# Designing a minibinder for an Mrr domain protein

The target was a restriction endonuclease type IV Mrr domain-containing protein from the Parcubacteria group.

Target sequence: MNNLKKRKRNRFERLNFLMLQTEKWLGVNNERRVVAAFNEEYPWENKISWLKEVRKATPKEDSEGIDVVFATDVGDIGLQVKSSENARERFVNRQVNGEIDPNIIPVFVSPSYTADDICRIVMSLIAVERKRQMAGSLRHC

Starting binder: ESEDDVSNAELIRRLIRVLERFVRQIERMIEEEDDPDARHFLRKQLRILRQRLREIKQIPKDDLHPDRHYRRLLLRIIRLFEEELELEEEEEQ

Computed backbone of the complex, before any changes:
């Protein structure tokens, strides 16, 4: 066994682990930015009568591609938060290809967006999806 | 002194400082690395780290809601990078 080569491999494995932990935290941060923008910065309870709850996805929902859930008077709407437009486009392509639920809404959230920017962009998308659900095609069991 | 007294904004600034030190450490590792494949791996990691550092610098500094899970993860990451920097410094003698 070459002790120096083994030390180098361990070093690179530690580096990969550190990078993964950073990415996990940033992902949690981005999801929380959306939830916080609605729950802490935007008084939606006073302005949006049809919105019941904005919350982080459960682990099960996350495994299905949902980061944030918007509970409305006509049903739940799932949002996937992406940090780049290219990542959003790749998610859309997977939806078109049938790999991911087409009803999940992917949204690009730039690091530079303010809470107001987030709320404006996300609310426009959520309102459109709610209207689609109200059309009756998605209401029936 | 107490971790409970430090603001999230200060913890994020601490993370930024630790990551900046780690950028310099990776730069040194690249300079010392003779294996082209290992050097390529290190350069890729450096690009990713610099991108993450830019993203972290843009995080809003005011977080009025204490969230123990978010804060615990942040503290863990800071500690992991600090421990790694200490290991790297000991190996350089």
């Amino acid at each position: 066994m070459n002790n120096l080569k083994k030390r180098k491999r361990n070093r690179f494995e530690r580096l990969n682990f550190l990078m993964l932990q950073t990415e996990k935290w940033l992902g949690v941060n981005n999801e929380r930015r959306v939830v916080a923008a609605f729950n802490e910065e935007y008084p939606w309870e006073n302005k949006i009568s049809w919105l019941k709850e904005v919350r982080k996805a459960t682990p099960k929902e996350d495994s299905e591609g949902i980061d944030v859930v918007f509970a409305t008077d006509v049903g739940d709407i799932g949002l996937q938060v992406k940090s780049s437009e290219n990542a959003r486009e790749r998610f859309v392509n997977r939806q078109v290809n049938g790999e991911i639920d087409p009803n999940i809404i992917p949204v690009f959230v730039s690091p530079s967006y303010t809470a107001d920017d987030i709320c404006r962009i996300v609310m426009s998308l959520i309102a459109v999806e709610r209207k689609r659900q109200m059309a009756g095609s998605l209401r029936h069991c | 002194e107490s971790e409970d007294d430090v603001s999230n904004a200060e913890l994020i600034r601490r993370l930024i400082r630790v990551l900046e030190r780690f950028v310099r450490q990776i730069e040194r590792m690249i300079e010392e690395e003779d294996d082209p494949d290992a050097r390529h791996f290190l350069r890729k990691q450096l690009r990713i780290l610099r991108q993450r550092l830019r993203e972290i610098k843009q995080i809003p500094k005011d977080d009025l809601h204490p969230d123990r899970h978010y804060r615990r993860l942040l503290l863990r990451i800071i500690r992991l990078f600090e421990e790694e920097l200490e290991l790297e410094e000991e190996e350089e003698q």

All structures here were modeled, so every effect on binding is a prediction rather than a measurement.

## Around the target's Met19 and Trp25

The first candidate combined Leu49Met and Arg76His. In the binder's second helix, Leu49 packed on the target's Met19; in its third, Arg76 grazed the target's Phe17 and Gln21. Following these substitutions, the complex was predicted to be about equally stable, and the starting design remained the baseline. Met49 kept the hydrophobic contact, while His76 made no lasting one, suggesting that the arginine had contributed little.

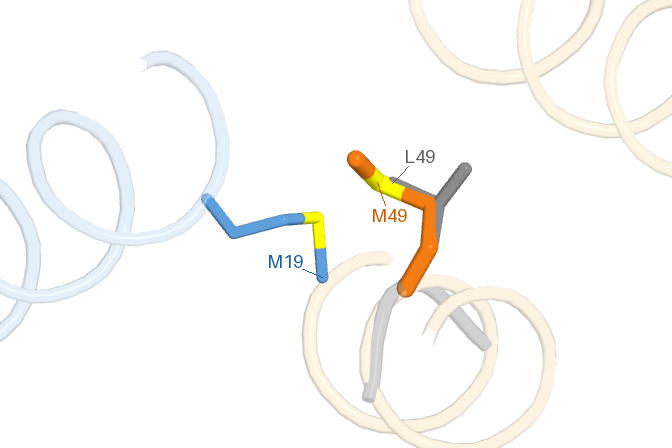
Leu49Met beside the target's Met19, with the old side chain gray, the new one orange and target residues blue. In every panel, a dashed line is a polar contact in that particular model; the text counts only contacts that most of the models share.

Consider Ile59Lys with Leu73Val. Loop residue Ile59 lay against the target's Trp25 and Asn29, and third-helix Leu73 brushed its Trp25 and Val28. Relative to the baseline, predicted affinity was greatly lowered. No reliable pose emerged, though a charge beside the tryptophan ring was a plausible liability.

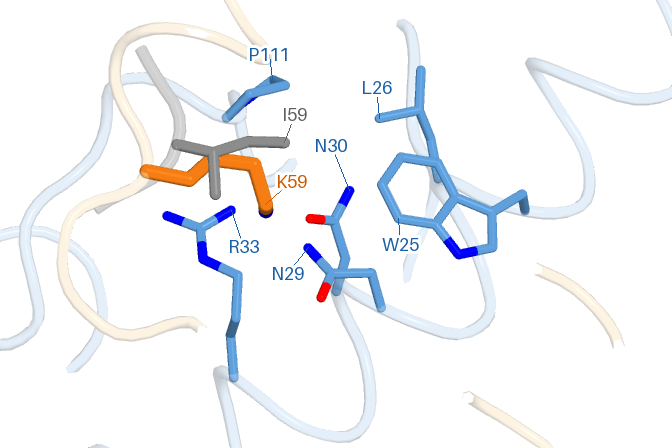
Ile59Lys among the target's Trp25, Asn29 and neighboring residues.

Next came Met29Asp, Ile77Gln and Leu80Val. First-helix Met29 rested on the target's Arg11, Ile77 on its Gln21 and Trp25, and Leu80 on its Phe17 and Leu18. Binding-wise, this variant was predicted to be severely impaired. It could not be placed confidently, perhaps because three hydrophobic contacts had become polar or smaller at once.

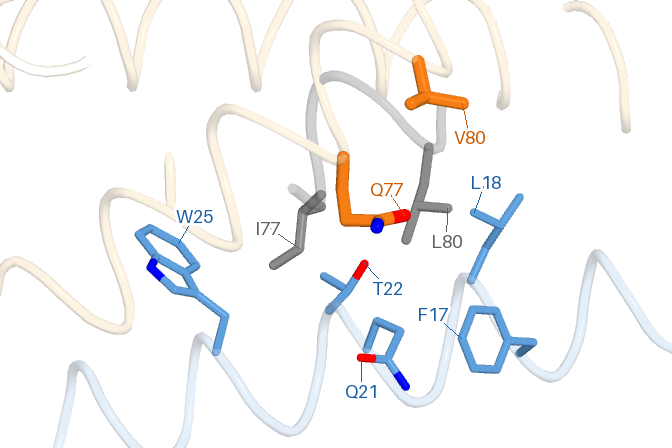
Ile77Gln and Leu80Val laid onto the earlier pose, near the target's Phe17, Leu18, Gln21 and Trp25.

## From the target's Phe12 to its Arg32

Phe41Ser and Asp67Tyr altered a second-helix residue touching the target's Phe12 and Asn16, and a loop residue salt-bridged to its Arg32. The modeled complex was less stable. Ser41 barely reached the target's Phe12, while Tyr67 packed on its Trp25, Asn29 and Arg33. That packing apparently could not repay the lost aromatic contact and charge pair.

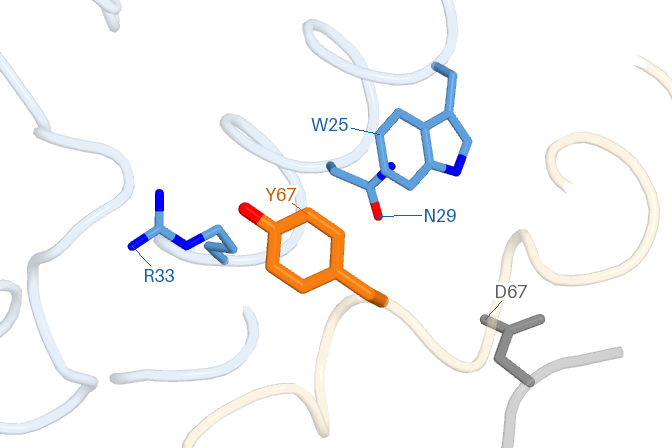
Asp67Tyr near the target's Trp25, Asn29 and Arg33, with the old binder laid onto the new pose.

Take Glu55Leu, Tyr70Leu and Phe81Val. Glu55 touched the target's Pro111, and Phe81 its Leu18; Tyr70 packed on its Trp25, Asn29 and Arg32, hydrogen-bonding to that asparagine. Predicted affinity fell. The pose shifted: Leu55 still met the target's Pro111, but Leu70 kept only its Trp25 and Val81 merely grazed its Leu15. The two aromatic rings had probably helped seat the third helix.

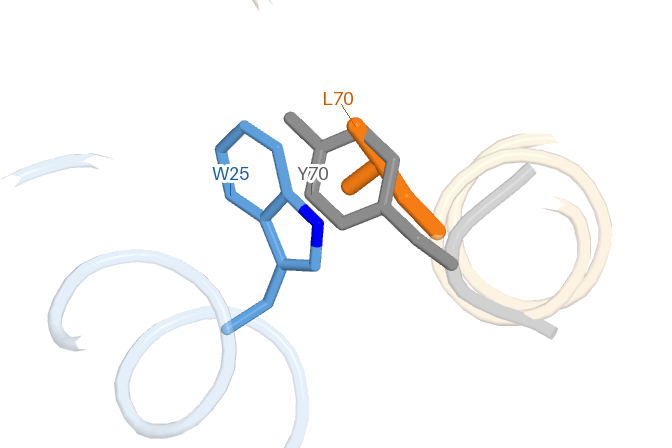
Tyr70Leu beside the target's Trp25, with the old binder laid onto the new pose.

Another candidate paired Ile59Lys with Leu73Ile, again changing the residue on the target's Trp25 and Asn29 and the one skimming its Trp25 and Val28. Predicted binding was badly impaired. Ile73 packed on the tryptophan, but Lys59 left it and scarcely touched the asparagine. Lys59, common to two large losses, was the likelier cause, although never tested alone.

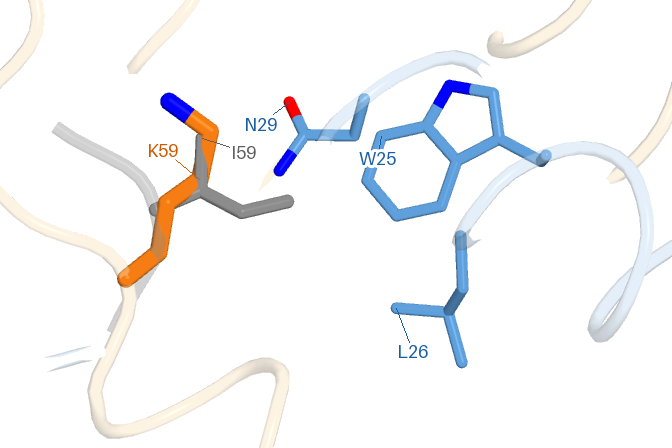
Ile59Lys near the target's Trp25, Leu26 and Asn29.

Glu33Gln and His65Arg changed loop residues that had formed a salt bridge with the target's Lys8 and packed on its Glu40, respectively. The complex was computed to be about as stable as the baseline. Gln33 lost the bridge, while Arg65 kept its packing and added a backbone hydrogen bond to the target's Arg32. Either these peripheral changes mattered little or they canceled.

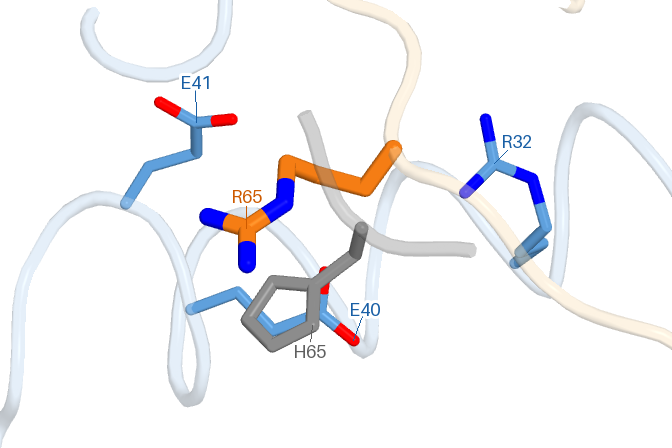
His65Arg near the target's Arg32, Glu40 and Glu41, with the old binder laid onto the new pose.

## Along the binder's second and third helices

Consider Gln58Glu, at a contact with the target's Pro111, together with Leu74Ala, at one with its Trp25. Predicted affinity was lowered. Both new residues kept their partners, so the contacts did not explain the decline.

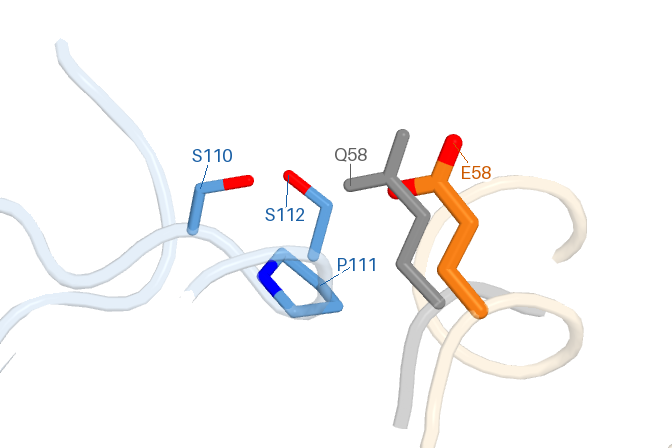
Gln58Glu beside the target's Ser110, Pro111 and Ser112.

Leu74Gly and Ile77Leu both concerned residues on the target's Trp25, with Ile77 also touching its Gln21. Binding-wise, the variant was predicted to be essentially unchanged. Gly74 hardly met the ring, but Leu77 kept both partners and added the target's Thr22, possibly compensating.

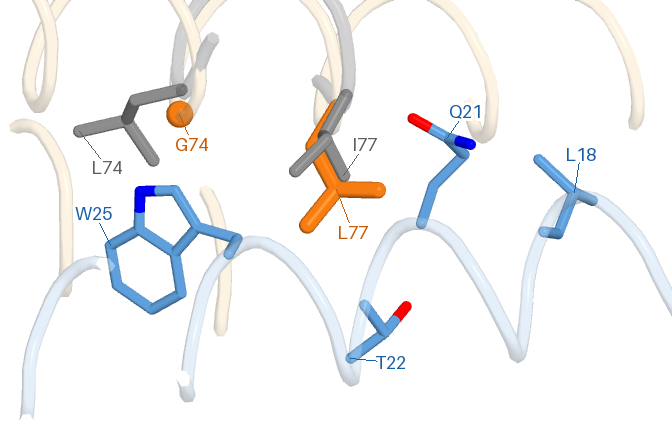
Ile77Leu and Leu74Gly near the target's Leu18, Gln21, Thr22 and Trp25.

Leu15Ile and Gln45Pro replaced a first-helix contact with the target's Trp25 and a second-helix contact with the target's own Leu15. The modeled complex was far less stable, with no dependable pose. Proline lacks the amide hydrogen that helical bonding needs, so it may have distorted the second helix.

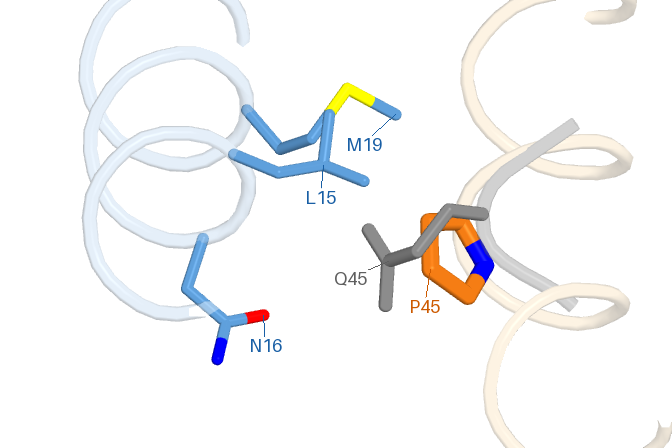
Gln45Pro laid onto the earlier pose, near the target's Leu15, Asn16 and Met19.

Now take Gln58Glu, His65Pro and Glu88Gln. Gln58 touched the target's Pro111 and His65 its Glu40, while Glu88 formed salt bridges with its Arg11 and Arg14. Expected affinity was neither clearly raised nor lowered. Glu58 loosened its contact, Pro65 packed on the target's Arg32, and Gln88 lost both bridges. Such outlying charge pairs may be worth little when water competes for them.

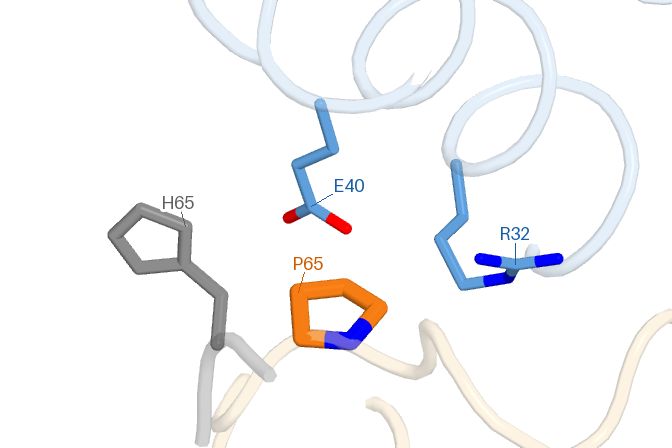
His65Pro near the target's Arg32 and Glu40, with the old binder laid onto the new pose.

Leu73Tyr and Glu91Arg changed two light contacts, the first with the target's Trp25 and Val28, the second with its Arg11 and Arg14. Predicted binding was about unchanged. Tyr73 packed on the target's Lys24, Trp25 and Val28, but Arg91 lay against its Arg11, where repulsion may have offset any gain.

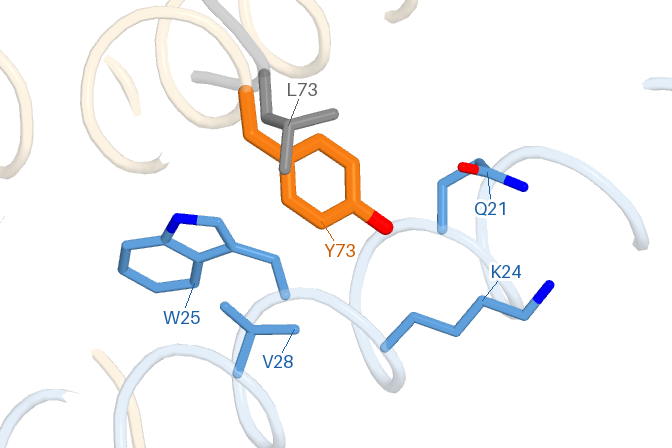
Leu73Tyr among the target's Gln21, Lys24, Trp25 and Val28.

Phe41Met and Leu74Ser replaced the ring on the target's Phe12 and Asn16 and the leucine on its Trp25. The complex was predicted to be more stable, and this candidate became the baseline. Met41 retained the target's Phe12, and Ser74 hydrogen-bonded to its Trp25. Unlike serine at 41, methionine preserved hydrophobic packing; unlike alanine or glycine at 74, serine offered a hydroxyl. Either substitution could have driven the gain.

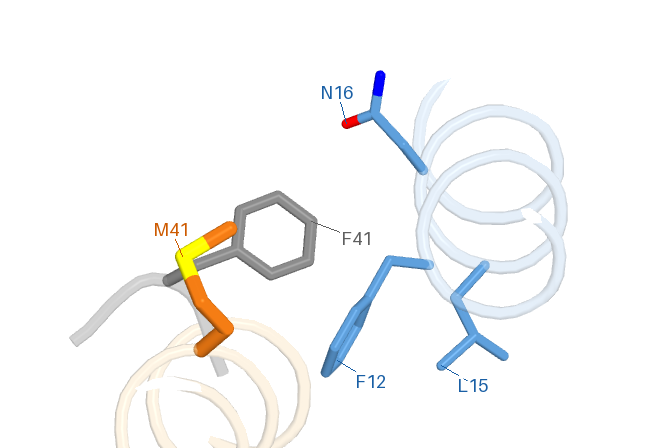
Phe41Met beside the target's Phe12, Leu15 and Asn16.

## The binder's long loop and its neighbors

Consider Pro66Gln with Leu73Phe. Pro66 had no persistent target contact, while Leu73 now packed on the target's Trp25 and Val28. Against the new baseline, predicted affinity was lowered. Gln66 grazed the target's Arg32, and Phe73 added its Lys24. These contacts did not account for the drop, but losing proline may have loosened the loop.

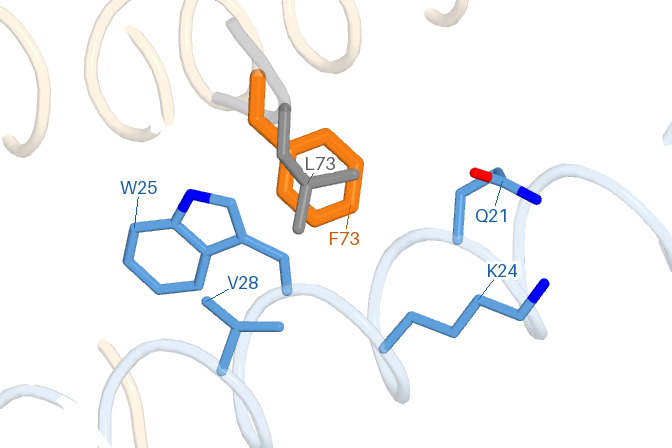
Leu73Phe near the target's Gln21, Lys24, Trp25 and Val28.

The next candidate combined Glu55Arg, His65Ile and Leu73Phe. Glu55 lay on the target's Pro111 and Leu73 on its Trp25 and Val28; His65 no longer had a steady partner. Binding-wise, it was predicted to be improved, and became the baseline. Arg55 kept its packing and hydrogen-bonded to the target's Ser83, Ile65 made no steady contact, and Phe73 again covered the target's Lys24, Trp25 and Val28. Since Phe73 had also accompanied a loss, arginine's longer reach was a plausible, unproven contributor.

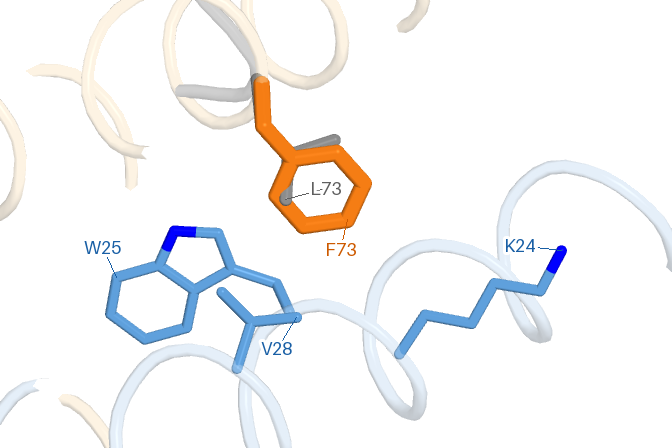
Leu73Phe against the target's Lys24, Trp25 and Val28.

Leu42Val and Leu80Glu altered leucines packed on the target's Phe12 and Phe17, respectively. The modeled complex was much less stable. Both contacts survived, and Val42 added the target's Leu15, but the binder's Ile77 lost the target's Trp25. A carboxylate against a nonpolar ring probably paid heavily for shedding water, and valine is also less suited to helices.

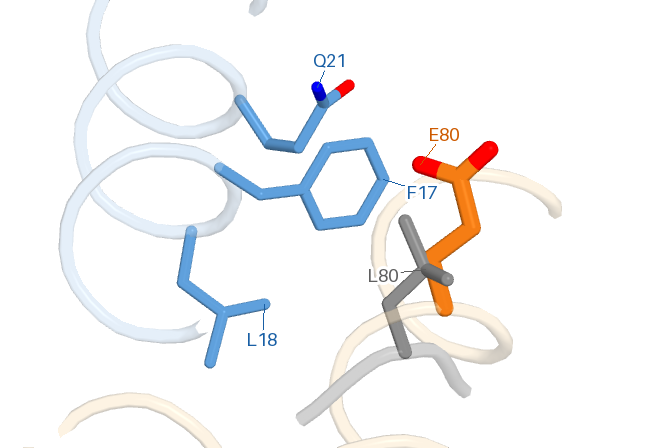
Leu80Glu beside the target's Phe17, Leu18 and Gln21.

Consider Arg52Gln with Asp63Phe. Arg52 hydrogen-bonded to the target's Thr22 and Met19 backbone and packed on its Glu23 and Leu26; loop residue Asp63 had no steady partner. Predicted affinity was raised, and both substitutions were kept. Gln52 preserved the backbone bond and hydrogen-bonded to the target's Glu23, which also formed a salt bridge with the binder's Arg55. Phe63 packed on the target's Arg33, Ala37, Thr114, Ala115 and Ile118. Covering this partly nonpolar patch likely helped, though neither substitution was isolated.

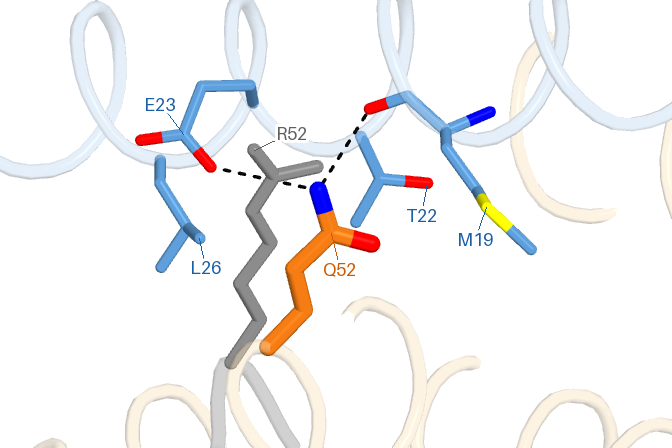
Arg52Gln among the target's Met19, Thr22, Glu23 and Leu26.

## The interface as a whole

That candidate was the best overall, carrying Phe41Met, Arg52Gln, Glu55Arg, Asp63Phe, His65Ile, Leu73Phe and Leu74Ser. Its interface was confidently modeled, and its predicted binding far exceeded the starting design's.

Final binder: ESEDDVSNAELIRRLIRVLERFVRQIERMIEEEDDPDARHMLRKQLRILRQQLRRIKQIPKDFLIPDRHYRRFSLRIIRLFEEELELEEEEEQ

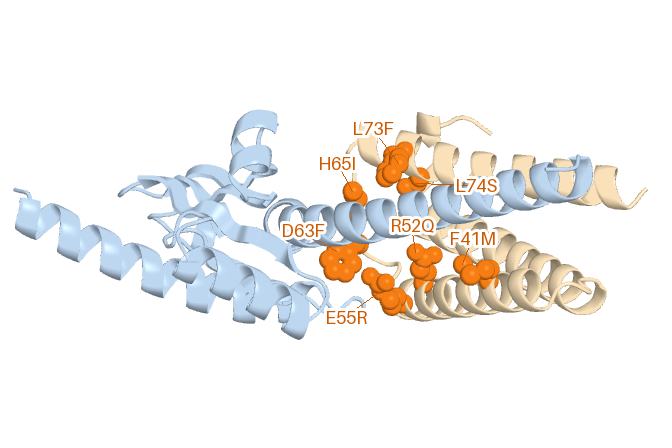
The final complex, with the target pale blue, the binder pale orange and the substituted side chains as orange spheres.

The predictions favored surrounding the target's Trp25 with the binder's hydrophobic Ile12, Leu15, Ile56, Ile59 and Ile77, aromatic Tyr70 and Phe73, and hydrogen-bonding Ser74. They also favored nonpolar cover for the target's Phe12 from binder position 41, for its Leu15 and Leu18 from positions 22, 80 and 81, and for the patch near its Ala37 and Ile118 from an aromatic residue at 63. Among the binder's polar residues, Gln45 and Gln52 supplied hydrogen bonds, while Arg55 and Asp67 paired with the target's Glu23 and Arg32.

The outer salt bridges from binder positions 33 and 88 appeared more negotiable. Although substitutions always came in groups, the predictions argued against charges at 59 or 80, proline at 45, and shrinking the binder's large hydrophobic contacts at 70, 80 and 81.